# An antibody Fv against a RelE/ParE family toxin

The binder covers an N-terminal strand, two neighbouring helices and a patch of strands and loops near the C-terminus of its target, a type II toxin-antitoxin system RelE/ParE family toxin from Alphaproteobacteria. This surface mixes charged side chains with hydrophobic ones. All structures and effects on binding described here come from computation, not experiment.

Target sequence: MFRLRIAAAARADMDSIADFIRRDNPVRAESFIEEVARKIETIAERPMSFPLRTDLEGSFRSALHGSYLVIFGVRDEEVVIARVVHGARDIENLL

Starting Fv: VH: QVQLQQSGGGLVQPGGSMKIFCAASGFNIKDIRMDWVRQSPEKGLEWVAEILPKEFGGETYYAESVKGRFTITRDDSKSRMSLQMNSLRAEDTGIYYCSGLASGTDYWGQGTTVTVSS VL: DIQLTQTPLSLPVSLGDQASISCRSSQSSKYKKILLNIHWYLQKPGQSPKLLIYKTSNRFSGVPDRFSGSGSGTDFTLKISSVEAEDLGVYFCSQWSYNFTFGGGTKLEIK

Numbering is sequential along each chain. Binder residues are marked VH or VL, and unmarked residues belong to the target. Each round is compared with the working design, the best so far, which changes only where stated.

## The charged strands and the helical face

Round 1 combines VH Arg33→Asp with VL Lys55→Trp/Trp96→Asp. The arginine forms a salt bridge with Glu78 near Arg3 and Arg5, the lysine grazes Met1 and Phe2, and the tryptophan packs against Arg3. The set is predicted to impair binding severely, and no reliable pose emerges. Placing an acid beside Glu78 may contribute.

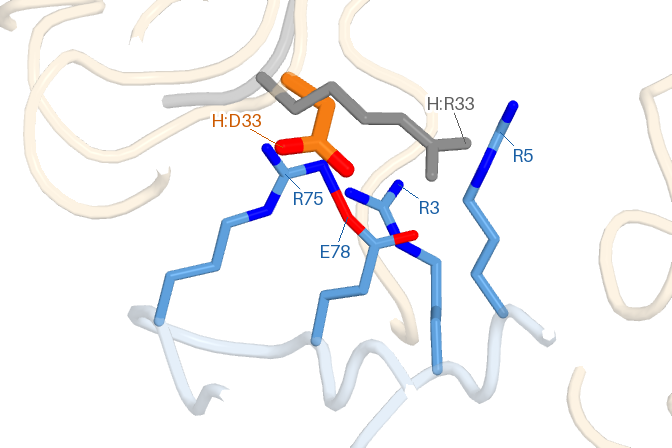
VH Arg33→Asp, overlaid on the earlier pose near Arg3, Arg5, Arg75 and Glu78, with the old side chain gray, the new one orange and target residues blue. Throughout, dashed lines are the polar contacts of just the one model drawn; a bond that most other predictions lack is treated as absent in the text.

Round 2 makes VH Asp31→Glu, at a residue that only brushes Asp76. The mutation is predicted to impair binding, and the pose becomes uncertain. So faint a contact does not explain the cost of one extra methylene.

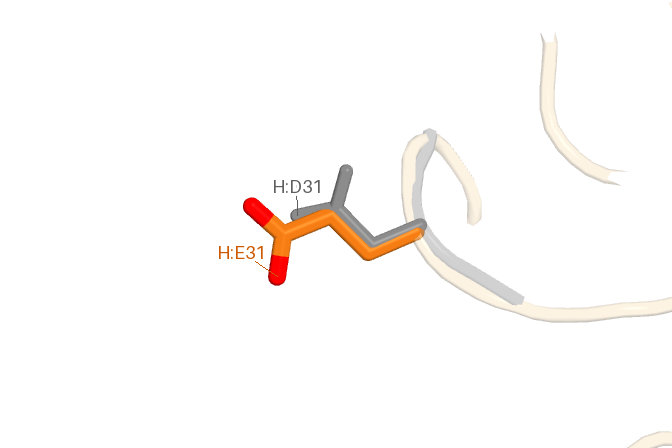
VH Asp31→Glu on the earlier pose, with no target residue close enough to draw.

In round 3, VH Leu101→Thr accompanies VL Ile34→Leu/Asn99→Gly. The original residues respectively pack against Arg3, lie along the helix from Glu34 to Glu41, and hydrogen-bond to Arg5. Together the mutations are predicted to impair binding greatly. Without a dependable pose, altered packing and a forfeited hydrogen bond are only possible causes.

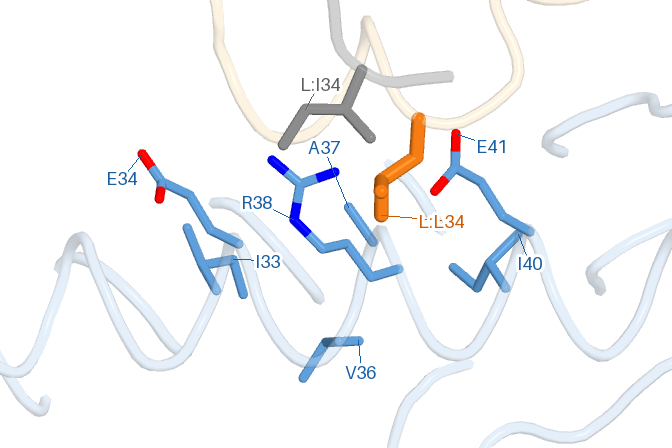
VL Ile34→Leu on the earlier pose, beside Glu34, Ala37, Arg38 and Glu41.

Round 4 tests VH Leu101→Ile alone, where leucine rests on Arg3. Predicted binding is essentially unchanged. Isoleucine keeps that contact, suggesting that either isomer can cover the arginine's aliphatic stem.

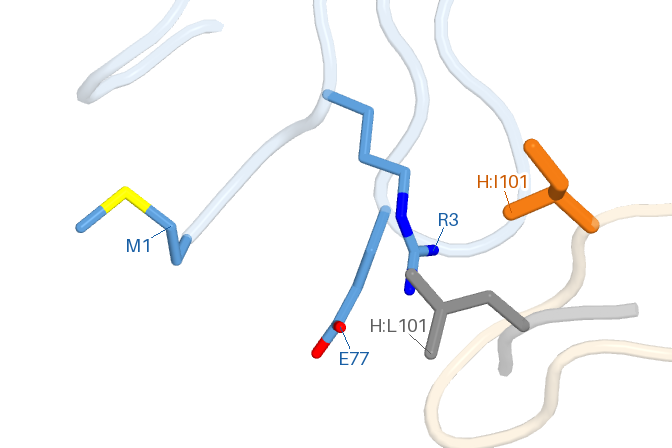
VH Leu101→Ile with Met1, Arg3 and Glu77.

Round 5 joins VH Phe56→Met to VL Tyr31→Gly/Ser97→Gly/Tyr98→Gln. VH Phe56 lies on Val74 and Arg75, and VL Tyr31 contacts Met14, Asp15 and Ile33. VL Ser97 pairs with the Ile6 backbone, while VL Tyr98 covers Ile6 and Arg11. The combination is predicted to impair binding sharply and yields no trustworthy pose. Removing three rings and adding two flexible glycines plausibly sacrifices both packing and loop shape.

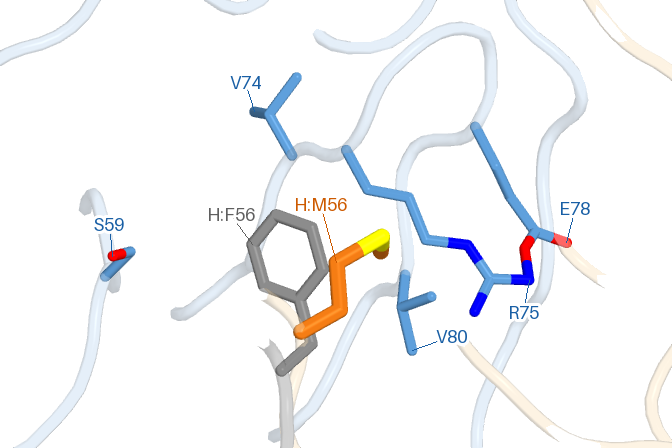
VH Phe56→Met on the earlier pose, near Val74, Arg75 and Val80.

Round 6 introduces VL Leu35→Ile, where leucine sits among Leu4, Ile6, Ala37 and Ile40. This single mutation is predicted to impair binding severely, leaving the pose unresolved. The hydrophobic pocket between strand and helix apparently selects for shape, and branching nearer the backbone may not fit it.

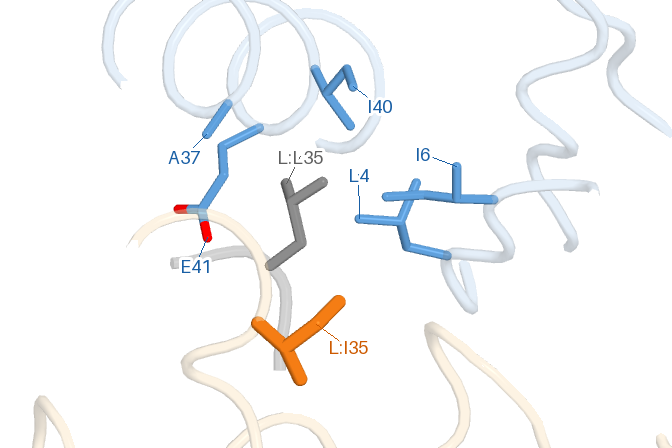
VL Leu35→Ile among Leu4, Ile6, Ala37 and Ile40.

## The Arg75 patch and the strand edge

Round 7 makes VH Phe56→Leu, replacing the ring on Val74 and Arg75. It is predicted to improve binding greatly, and the variant becomes the working design. Leucine contacts Gly73, Arg75 and Val80, while neighbouring VH Glu55 gains packing on Arg75 and a backbone hydrogen bond with Ser59. The smaller side chain probably lets the loop settle against the sheet.

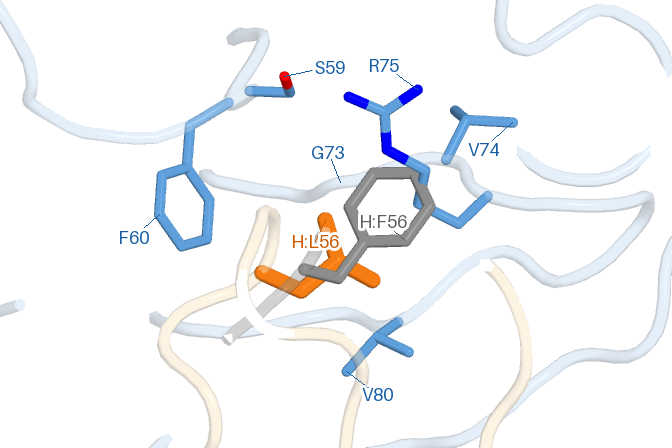
VH Phe56→Leu with Ser59, Gly73, Val74, Arg75 and Val80.

VL Ser97→Ile, in round 8, alters the residue paired with the Ile6 backbone. Little change in binding is predicted. Isoleucine keeps the pairing, hydrogen-bonds to Arg5 through its backbone and packs on Leu4 and Ile6. Losses elsewhere, including the contact of VL Leu35 with Leu4, may offset these gains.

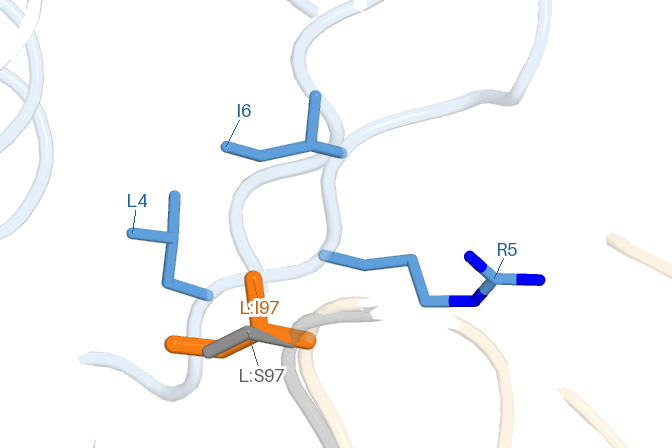
VL Ser97→Ile beside Leu4, Arg5 and Ile6.

Round 9 combines VH Glu55→Tyr/Leu101→Arg with VL Lys32→Arg. The glutamate bonds to Ser59 and Arg75, the leucine contacts Met1 and Arg3, and the lysine pairs with Asp15. The set is predicted to impair binding heavily, with no credible pose. Losing the Arg75 salt bridge and bringing positive charge toward Arg3 are both plausible penalties.

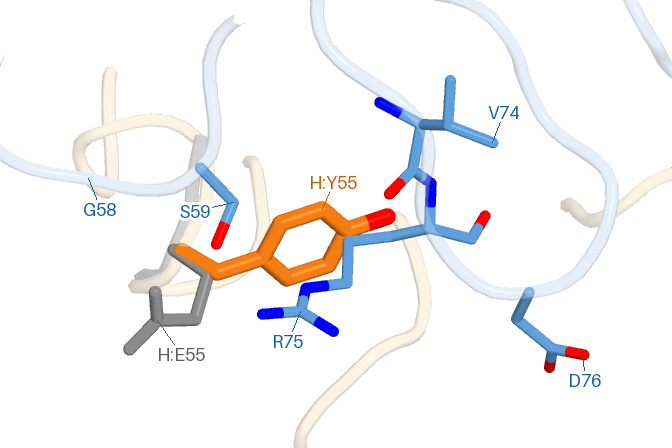
VH Glu55→Tyr on the earlier pose, near Ser59 and Arg75.

Round 10 applies VH Asp31→Val/Leu101→Gly/Gly104→Ser and VL Tyr31→Met. The aspartate now forms a salt bridge with Arg75, the leucine covers Met1 and Arg3, the glycine backbone bonds to Glu77, and the tyrosine contacts Met14, Asp15 and Ile33. These mutations are predicted to impair binding markedly. The pose is unreliable, and with several contacts at stake no single cause stands out.

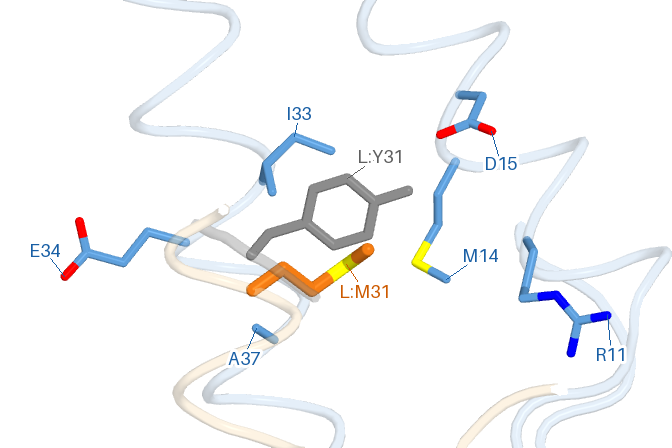
VL Tyr31→Met with Met14, Asp15 and Ile33.

## Around Arg3 and Arg5

Round 11 makes VL Asn37→Gln at a position without lasting target contact. Predicted binding stays about level. Glutamine just reaches Arg3 and Leu4, probably too lightly to matter here.

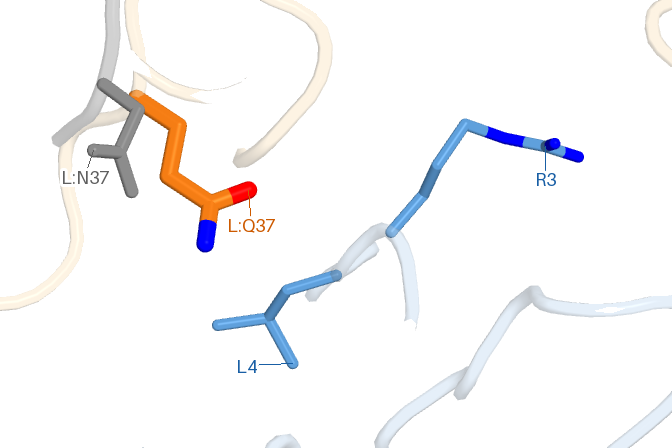
VL Asn37→Gln near Arg3 and Leu4.

In round 12, VH Ala102→Gly/Gly104→Pro joins VL Tyr31→Phe. The alanine skims Asp76, the glycine bonds to Glu77, and the tyrosine hydrogen-bonds to Asp15 while packing on Met14 and Ile33. The trio is predicted to impair binding substantially. The new glycine bonds to Arg3, proline packs on Arg3 and Asp76, and phenylalanine extends its packing to Ala37 and Ile40. However, the Glu77 and Asp15 bonds disappear and VH Leu101 leaves Arg3, so a distorted VH loop may be responsible.

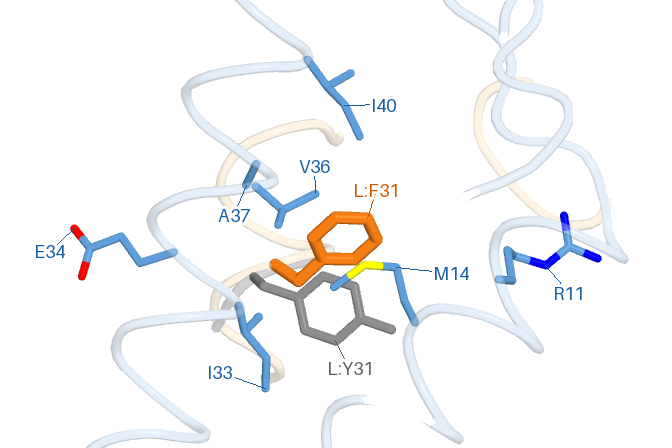
VL Tyr31→Phe with Met14, Ile33, Ala37 and Ile40.

Round 13 combines VH Ala102→Val with VL Trp96→Asn/Phe100→Tyr. The alanine grazes Asp76, the tryptophan lies against Arg3, and the phenylalanine has no stable contact. The set is predicted to improve binding, and all three enter the working design. Valine still only grazes Asp76, asparagine makes a backbone hydrogen bond to Arg5, and tyrosine brushes Arg5. VH Arg33 also gains packing on Arg5, and VH Leu56 on Phe60. A closer fit around Arg5 may help, though no one mutation can be credited.

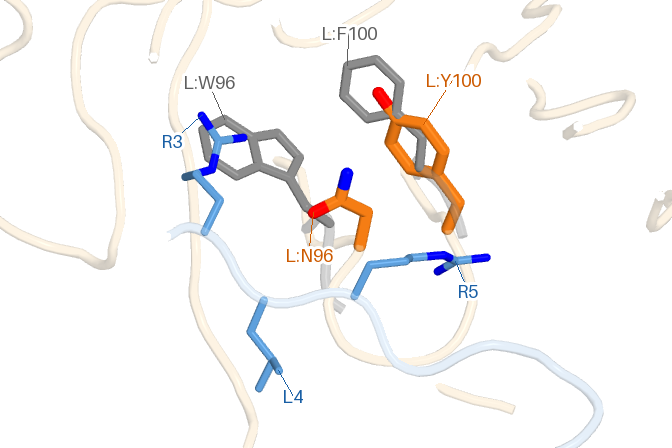
VL Trp96→Asn/Phe100→Tyr beside Arg3, Leu4 and Arg5.

Round 14 tests VH Asp31→Asn/Arg33→Ile/Leu101→His with VL Tyr98→Trp. The aspartate and arginine form salt bridges with Arg75 and Glu78 respectively, the leucine packs on Arg3 and Glu78, and the tyrosine contacts Arg5 and Arg11. The combination is predicted to impair binding strongly. Isoleucine packs on Arg5, Glu78 and Val80, histidine bonds to Arg3 and Asp76, and tryptophan covers Ile6 and Arg11. Both original salt bridges are gone, and the new contacts seemingly fail to compensate.

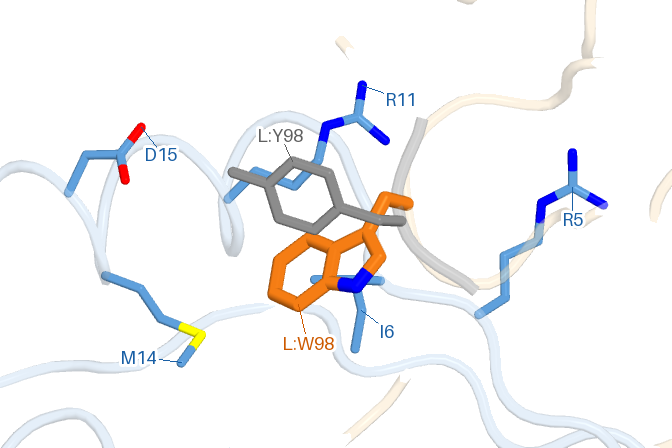
VL Tyr98→Trp with Arg5, Ile6 and Arg11.

Round 15 makes VH Leu56→Phe/Leu101→Thr/Val102→Ala and VL Asn99→Gly. VH Leu56 sits on Phe60, Gly73, Arg75 and Val80, and VH Leu101 on Arg3 and Glu78. The valine grazes Asp76, and the asparagine Arg5 and Arg11. This set is predicted to impair binding considerably. Threonine makes only faint contact. Phenylalanine keeps its predecessor's partners and adds Val74, but VH Glu55 loses the contacts gained in round 7, consistent with the ring holding that loop away.

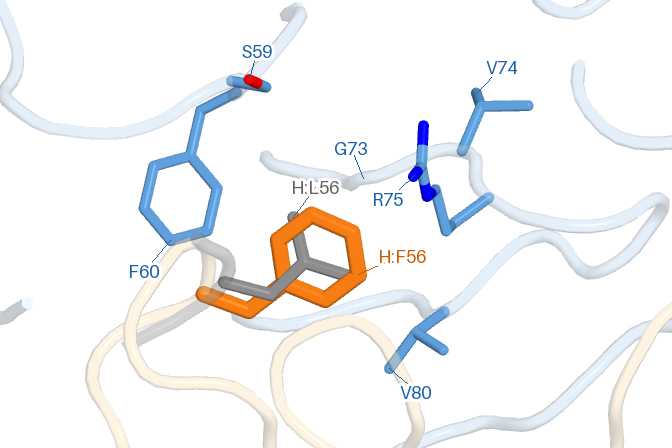
VH Leu56→Phe with Ser59, Phe60, Gly73, Arg75 and Val80.

Round 16 introduces VH Asp31→Ser/Leu101→Arg/Val102→Arg, at residues that respectively pair with Arg75, pack on Arg3 and Glu78, and skim Asp76. The mutations are predicted to impair binding severely, and no dependable pose is found. Despite the nearby target acids, two arginines may crowd the site or repel Arg3.

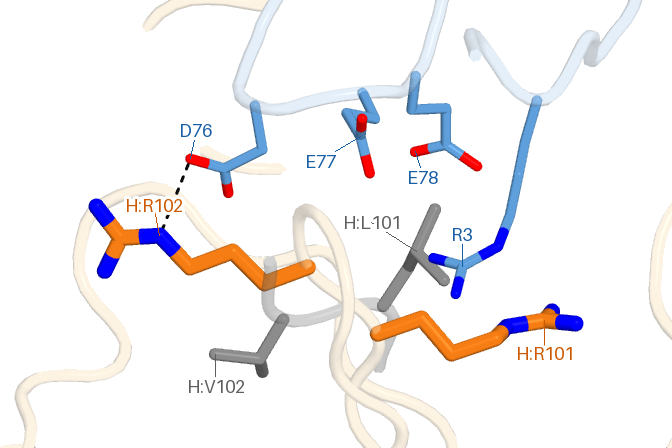
VH Leu101→Arg/Val102→Arg near Arg3, Asp76, Glu77 and Glu78.

## The N-terminal strand and adjoining helices

Round 17 combines VH Leu52→Tyr with VL Tyr31→Trp/Asn37→Gln/Tyr98→Phe. The leucine touches Val80, and the asparagine has no steady partner. VL Tyr31 packs between the helices and bonds to Asp15, while VL Tyr98 contacts Arg5 and Arg11. The set is predicted to improve binding and is adopted as the working design. The new tyrosine keeps Val80 while packing on and hydrogen-bonding to Arg5. Tryptophan covers Arg11, Met14 and Ile33 without the Asp15 bond, glutamine bonds to the Leu4 backbone, and phenylalanine adds packing on Ile6. The gain may be shared, since glutamine alone made little difference earlier.

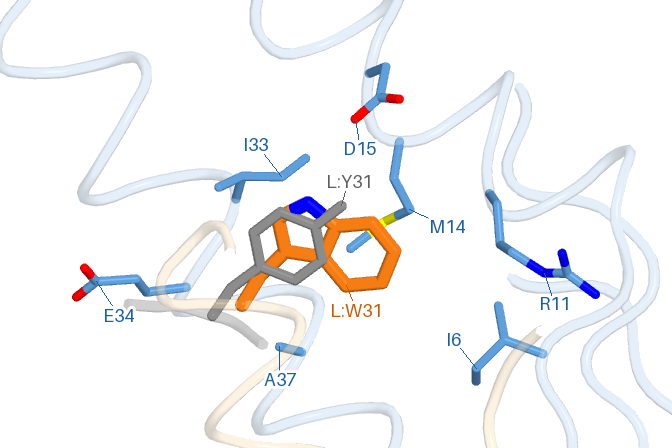
VL Tyr31→Trp with Arg11, Met14, Asp15 and Ile33.

Round 18 joins VH Asp31→Asn/Ser103→Lys to VL Ser97→Ile. The aspartate pairs with Arg75, and the VH and VL serines use their backbones to bond to Asp76 and Ile6 respectively. Predicted binding hardly shifts. Both backbone bonds survive, and asparagine still packs on Arg75, suggesting that this salt bridge is dispensable here. Isoleucine gains Leu4 as VL Gln37 loses it, perhaps an even trade.

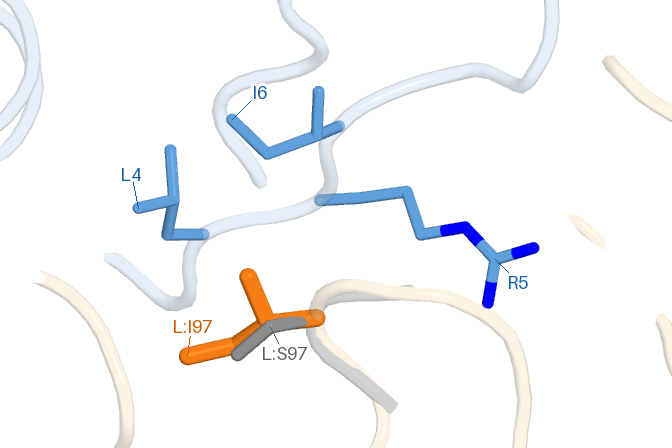
VL Ser97→Ile next to Leu4, Arg5 and Ile6.

## What this surface asks of a binder

The best design comes from round 17. It carries VH Leu52→Tyr/Phe56→Leu/Ala102→Val and VL Tyr31→Trp/Asn37→Gln/Trp96→Asn/Tyr98→Phe/Phe100→Tyr, has a confidently modelled interface, and is predicted to bind far better than the starting Fv.

Final Fv: VH: QVQLQQSGGGLVQPGGSMKIFCAASGFNIKDIRMDWVRQSPEKGLEWVAEIYPKELGGETYYAESVKGRFTITRDDSKSRMSLQMNSLRAEDTGIYYCSGLVSGTDYWGQGTTVTVSS VL: DIQLTQTPLSLPVSLGDQASISCRSSQSSKWKKILLQIHWYLQKPGQSPKLLIYKTSNRFSGVPDRFSGSGSGTDFTLKISSVEAEDLGVYFCSQNSFNYTFGGGTKLEIK

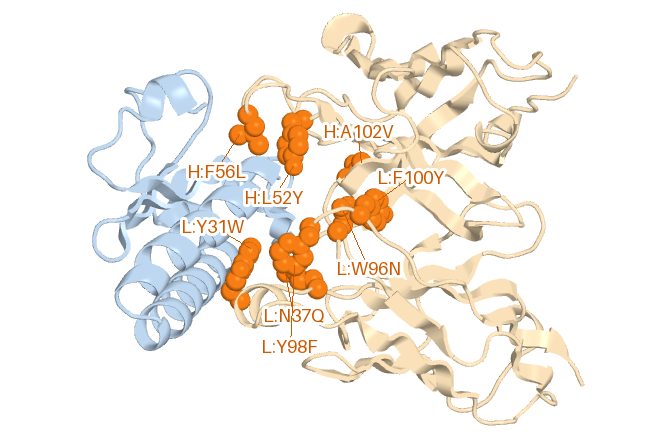
The final complex, with the target pale blue, the binder pale orange and side chains that differ from the start as orange spheres.

The predictions most clearly favor leucine at two hydrophobic sites: VH 56, over Gly73 and Val80, and VL 35, in the pocket of Leu4, Ile6, Ala37 and Ile40. Leucine or isoleucine suits VH 101 against Arg3. VL 97 pairs with Ile6 through its backbone and accepts serine or isoleucine.

Combined mutations give weaker support for tryptophan at VL 31 and phenylalanine at VL 98 around Arg11, and for polar partners to Arg5 at VH 52 and VL 96. The favored design also retains VL Ile34 along the helix and salt bridges from VH Arg33 to Glu78, VH Glu50 to Arg5 and VH Glu55 to Arg75.

The predictions argue against phenylalanine at VH 56, isoleucine at VL 35 and glutamate at VH 31. Arginine at VH 101 and new glycines in the contact loops also warrant caution, although they appear only alongside other mutations.